Designing a nanobody against a bacterial S23 ribosomal protein

An arginine in a loop stands out in this site on the bacterial S23 ribosomal protein, offering both a charged side chain and an accessible backbone. Beside it lies a stretch of mixed hydrophobic and acidic residues.

Target sequence: MSMQFEELEVRKLAREITNKFAKIFYSPKFRNYSFQDQIMRACISVGNNIAEWRERSSNKEFVKFLYYSKWSIWEVRNMVYYALDFAYIDEKTYTELIHECRNLSVKISNFIKALK

Starting nanobody: QVQLVESGGGSVQAGGSLRLSCVASGDTSGLRVMGWFRQAPGKEREGVAALFVLTRSTYYADSVKGRFTVSLDNAKNTVYLQMNSLKPEDTALYYCAAAKQVGGFELEPDEADYWGQGTQVTVSA

Predicted complex (target, then binder):
């Protein structure tokens, strides 16, 4: 399987997830700007770390950045739990966002395996 | 399908106290924020106090801080507003409101999903 295909897939998913978070947390009605800044930075970091592929000379260095991307997904998931508790999202949205974060984490893990 | 019914309003002299109650009935499982608004004649409806169900965090308008306390009896689905040291400017129709989702640290009128009918509070000098 082509590494370029797997890289494109995880980058596309990361972008899609980030756009979903932006629709919620950049909404004019959302007013907790500290939370907005933190969750959106974490979302964007997911994709940024995946994009490091093209700047690296070895799979070992790229795997390091794919792990950084997974750590950013973990941070996002943690904040989604808080978003539910703070009433920033409803249970339906919570379930959807958690599912998508887990799916992306699995696909990044599979990508790491393909590089080893 | 949530209904909110306020009670406990009435007339009191300045310096007195009143306790308002709001009972929620119907499908209340999704409610996350409950609070109180008030509207004086000729004025805009304004937020008074709110309570976040899961965190128990509270919000108070500056004009009532230290005098009013919002609380929740989750077993009875009842939110209370304890009003102490009442002033004539507290005279208003008081509304209970409930929301499933908010965007900040307080409940805004356009975020409320359900409203009560209101209970009158009159504070005489």

All structures were modelled, and every verdict on binding came from a predicted interface, not a measurement. Residues are numbered sequentially along each chain, without an antibody scheme. Replacements were always in the nanobody, and each mutant was compared with the baseline, the best design up to that point.

1. G104K+F105Y altered CDR3, where G104 grazed target R31 and Y88, and F105 rested on target N32. The result was a predicted loss. No reliable pose emerged, so contacts could not explain it, and the starting design remained the baseline.

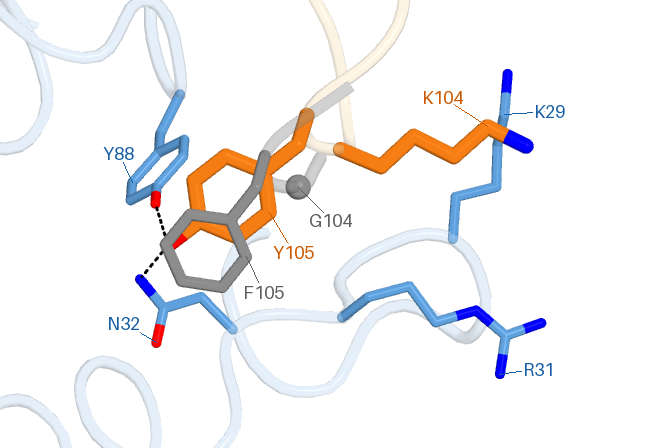
G104K and F105Y near target K29, R31, N32 and Y88, with old side chains gray, new ones orange and target residues blue. In every panel, a dashed line is a polar contact in that particular model; the text goes by what most predictions agree on, which may be fewer bonds.

2. R32Q+G104A changed the same glycine along with R32 in CDR1, which lay against target A87 and formed a salt bridge with target E91. The pair was computed to be unfavorable. Its placement was uncertain, leaving both the lost charge and the added methyl group as possible causes.

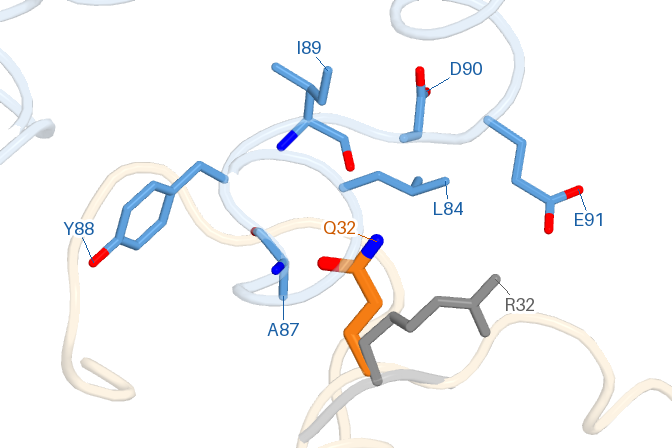
R32Q laid onto the baseline pose, near target A87, I89 and E91.

3. R32Q+L54R+D110E removed that arginine again. It also replaced L54 in CDR2, which touched target D85, and D110 in CDR3, which brushed target K29. Predicted affinity increased, and all three were carried forward. Q32 kept the A87 contact and hydrogen-bonded to the backbone of target I89. R54 lay along target L84 and D85, forming salt bridges with D85 and E91. E110 had no stable partner, and nanobody T55 lost contact with target F86. Positive charge probably served the acidic patch better from position 54, although no replacement was tested alone.

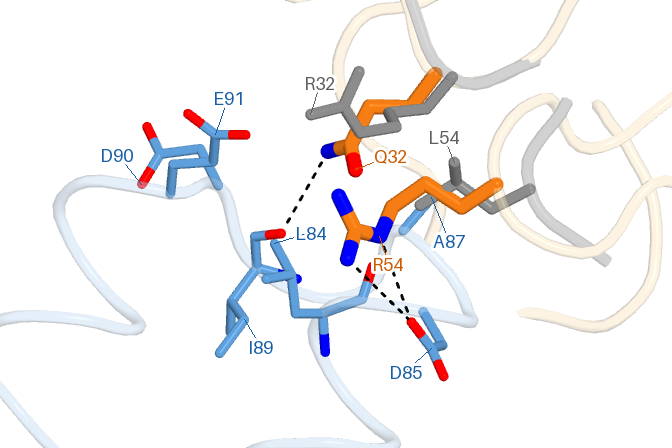
R32Q and R54's replacement of leucine (L54R), near target L84, D85, A87, I89 and E91.

4. R54K+F105K put lysines in place of the arginine bridging target D85 and E91 and the ring on target N32. Predicted affinity decreased. K54 retained its packing and the E91 bridge but lost the D85 bridge, while K105 hardly reached N32. Lysine may span two acids less readily than arginine and cover less surface than a ring.

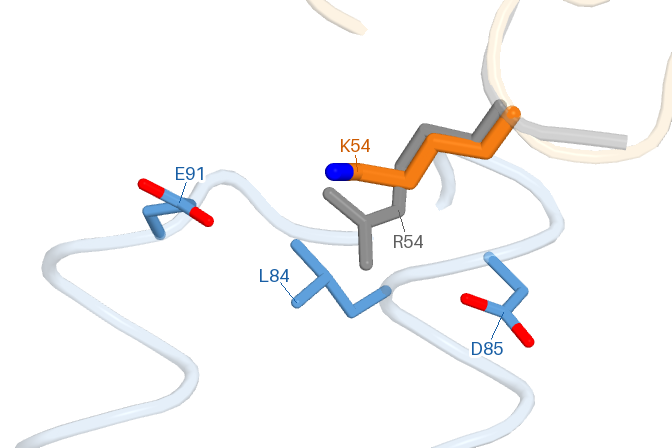
R54K beside target L84, D85 and E91.

5. Q32M+E108D replaced the glutamine bonded to target I89 and a CDR3 glutamate in faint contact with target R31. This mutant was set aside as a predicted loss. M32 touched target L84 and A87, D108 gained a salt bridge with R31, and nanobody T55 regained target F86. Methionine cannot reproduce the amide's hydrogen bond, which may have mattered more than these additions.

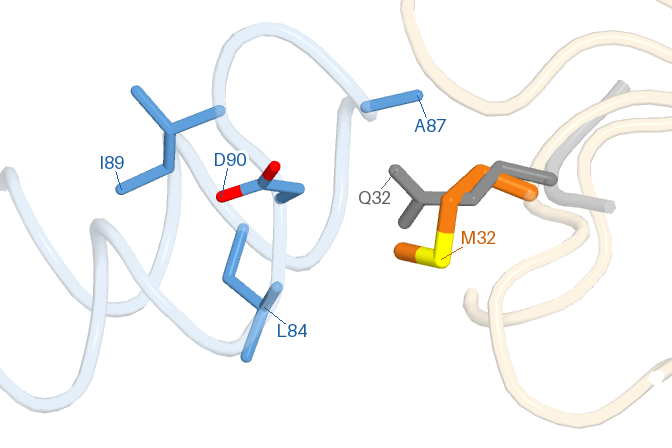
Q32M among target L84, A87, I89 and D90.

6. Q101F+E106R changed two CDR3 residues. Q101 had leaned on target Y88 and hydrogen-bonded to its backbone, while E106 had skimmed target R31. The combination was computed to be favorable and became the baseline. F101 settled against target I89 and D90, and R106 made no lasting contact. Target Y88 gained packing from nanobody V102 and a hydrogen bond from the backbone of G104, suggesting that the loop as a whole was better seated.

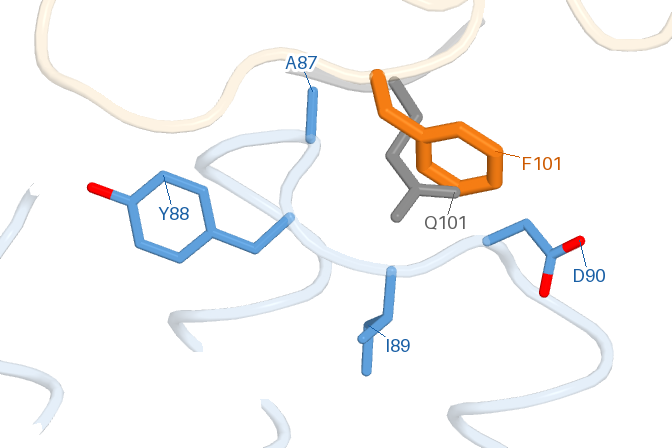
Q101F alongside target A87, Y88, I89 and D90.

7. Q32M+T55Y+F101W involved all three CDRs. In this baseline, Q32 bonded to target I89, T55 touched target D85, and F101 covered target I89 and D90. Predicted affinity decreased sharply, and no dependable pose was found. Loss of the glutamine's hydrogen bond or crowding by the larger rings could have contributed.

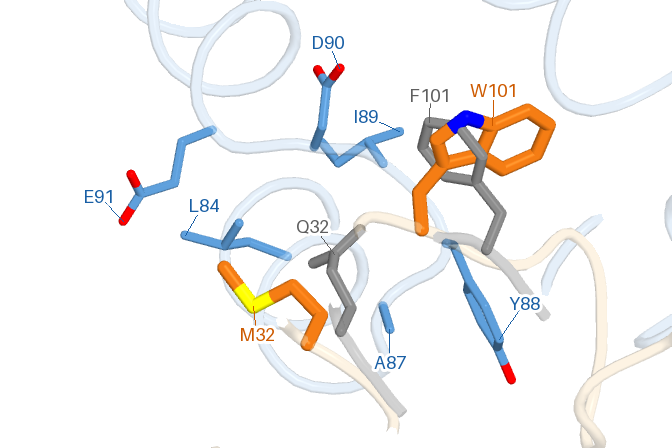
Q32M and F101W near target L84, A87, I89 and D90.

8. Q32R+R54L+F105G restored two starting residues and removed the ring from target N32. Q32 had contacted target A87 and I89, while R54 by now touched target L84 and bridged only to D85. A large predicted loss followed, with no trustworthy placement. The reversions undid much of mutant 3, but their effect could not be separated from that of F105G.

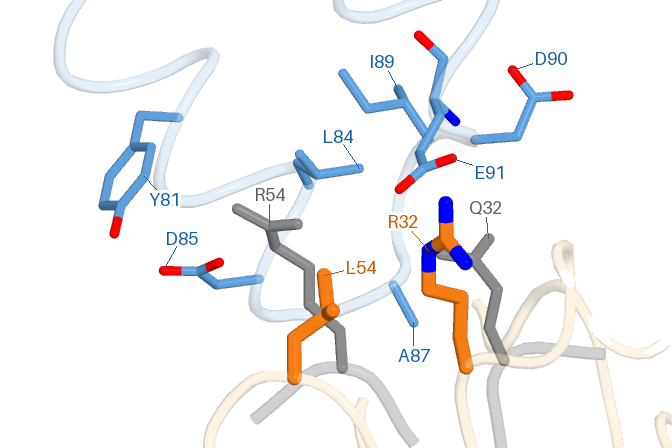
Q32R and R54L near target L84, D85, I89 and E91.

9. F52G+T55L altered CDR2, where F52 sat against target F86 and A87, and T55 against target D85. The pair was computed to be strongly unfavorable. L55 reached both D85 and F86, but G52 held no stable contact, and nanobody G104 lost its bond to target Y88. Added packing of nanobody R54 on D85 did not compensate. The F52 ring plausibly supported the interface beyond its own contacts.

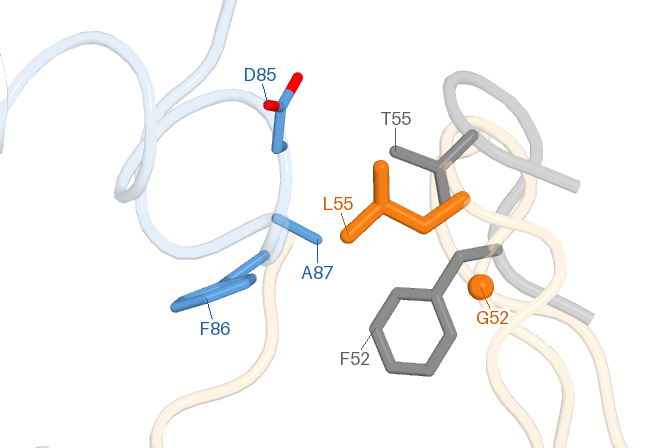
F52G and T55L facing target D85, F86 and A87.

10. T55I+F105G made the side chain on target D85 nonpolar and deleted the one on target N32. Predicted affinity decreased steeply, and the pose was unresolved. Both mutants containing F105G had now fared badly, hinting that the ring supplied useful packing or that glycine loosened the loop.

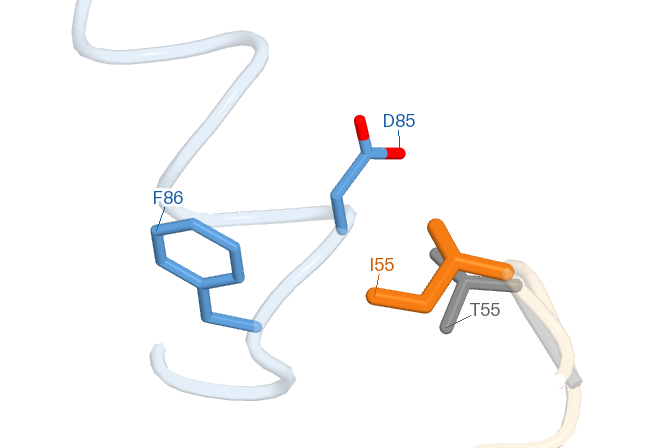
T55I next to target D85 and F86.

11. R54N+G103H replaced the arginine paired with target D85 and a CDR3 glycine whose backbone hydrogen-bonded to those of target R31 and N32. The predicted loss was large. No convincing complex was obtained. Neutral asparagine could not have kept the salt bridge, but the histidine's role remained unclear.

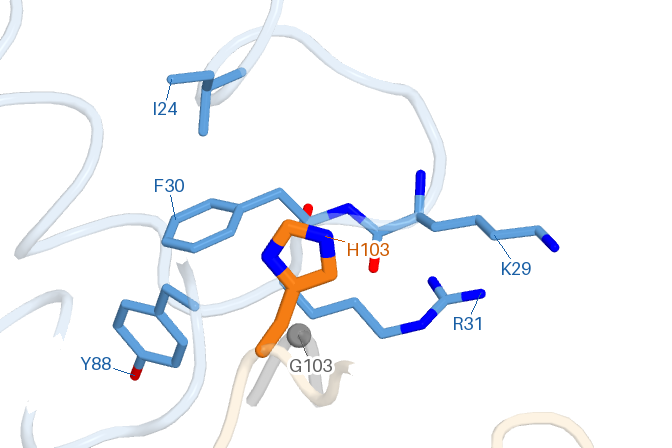
G103H superimposed on the baseline pose, near target K29, F30 and R31.

12. R54L+V102F exchanged the same arginine together with V102, which touched target Y88 and shared a backbone hydrogen bond with target A87. This was computed to be highly unfavorable and gave no settled pose. The missing charge was again a plausible cause, as was extra bulk where the backbones met.

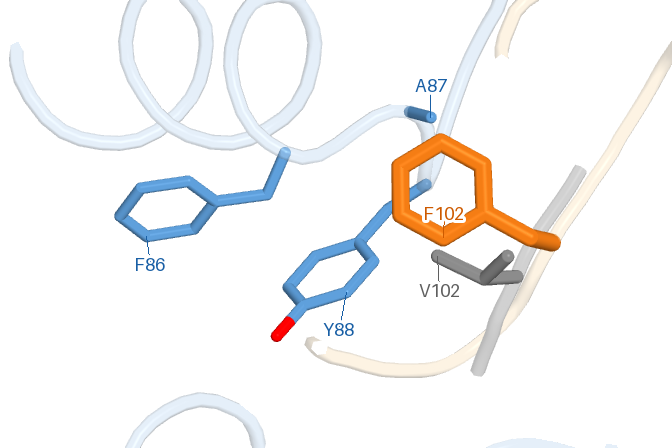
V102F laid onto the baseline pose beside target F86, A87 and Y88.

13. F101L+G103Y shrank the side chain on target I89 and D90 and added a ring at the glycine bonded to target R31 and N32. A predicted gain made this the baseline. L101 still touched I89, while Y103 kept the backbone bond to R31 and lay against target K29. The bond to N32 disappeared, as did packing between nanobody V102 and target Y88. Tyrosine against the lysine's hydrocarbon stem may have outweighed those losses. Position 103 evidently did not require glycine.

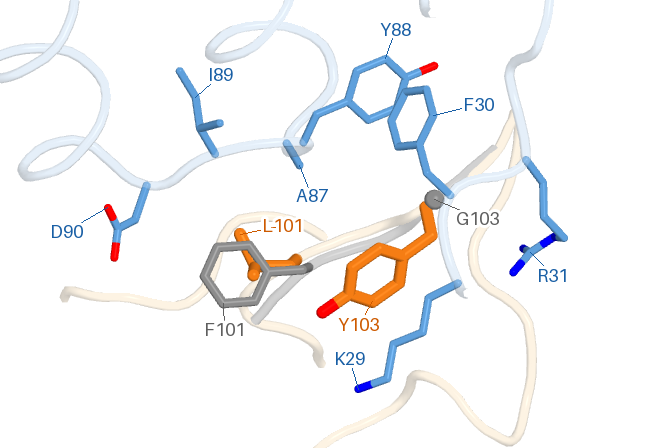
F101L and G103Y with target K29, R31, Y88 and I89.

14. Q32I+Y103W replaced the glutamine bonded to target I89 and enlarged the ring on target K29. Predicted affinity decreased greatly, and the nanobody could not be placed reliably. Isoleucine, like methionine, lacks a hydrogen-bonding amide, though tryptophan may also have fitted poorly.

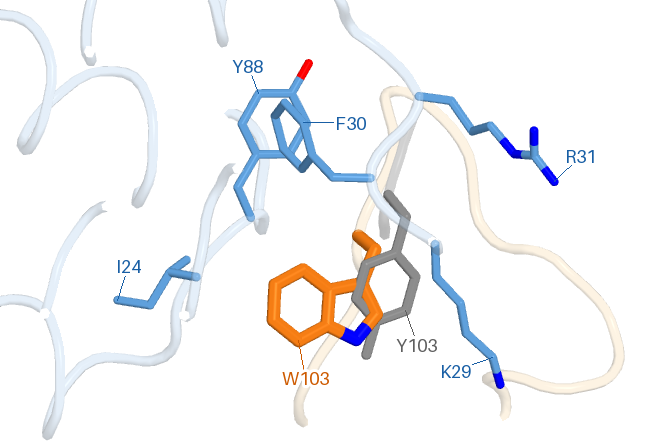
Y103W superimposed on nothing but its local setting of target K29, F30, R31 and Y88.

15. G104A+E111N changed the glycine whose backbone bonded to target Y88 and the CDR3 glutamate that formed a salt bridge with target R31. The outcome was a large predicted loss. A104 only grazed R31, and N111 had no persistent contact. Nanobody E108 took up a bridge with R31, so either that substitute was inadequate or the glycine's backbone geometry mattered, or both.

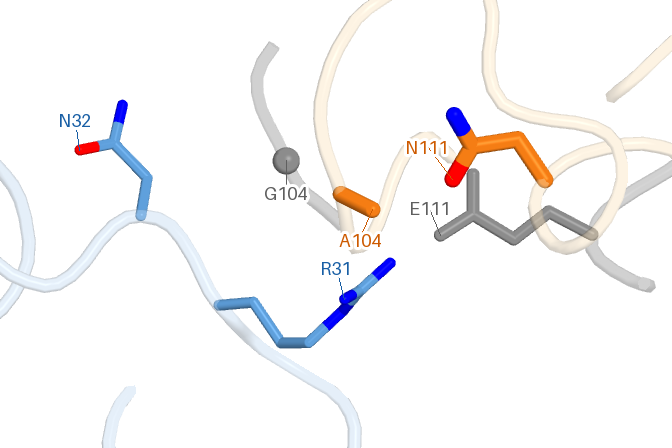
G104A and E111N near target R31 and N32.

The best design overall was mutant 13, carrying R32Q+L54R+Q101L+G103Y+E106R+D110E. Its predicted gain over the start was large, and its interface was modelled with confidence.

Final nanobody: QVQLVESGGGSVQAGGSLRLSCVASGDTSGLQVMGWFRQAPGKEREGVAALFVRTRSTYYADSVKGRFTVSLDNAKNTVYLQMNSLKPEDTALYYCAAAKLVYGFRLEPEEADYWGQGTQVTVSA

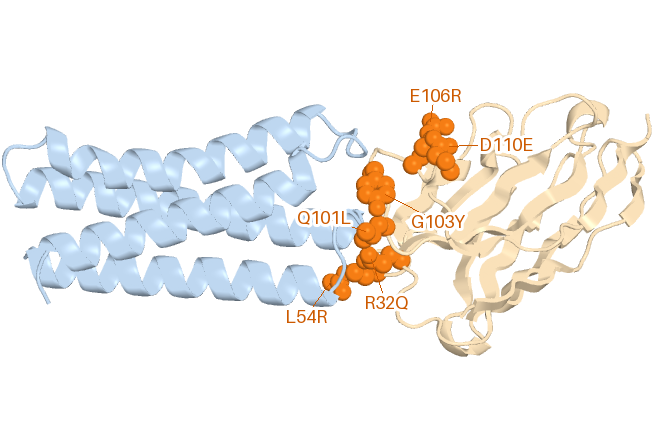
The whole final complex, with the target pale blue, the nanobody pale orange and side chains that differ from the start as orange spheres.

The predictions favored a CDR3 that met the target through its backbone, with V102 bonded to target A87, Y103 to target R31 and G104 to target Y88. Around these bonds, they favored a medium-sized hydrophobic side chain at 101 on target I89, tyrosine at 103 on target K29, phenylalanine at 105 on target N32, and glutamate at 111 opposite R31. In the other loops, they preferred glutamine at 32 for the target I89 backbone, an aromatic ring at 52 over target F86 and A87, and arginine at 54 with a small threonine at 55 beside target D85.

Because replacements came in groups, these individual preferences remain inferences. The changes to avoid were those that accompanied predicted losses: a hydrophobic residue at 32, loss of arginine at 54, bulk at 55, glycine in place of the ring at 52 or 105, a side chain at 104, and a neutral residue at 111.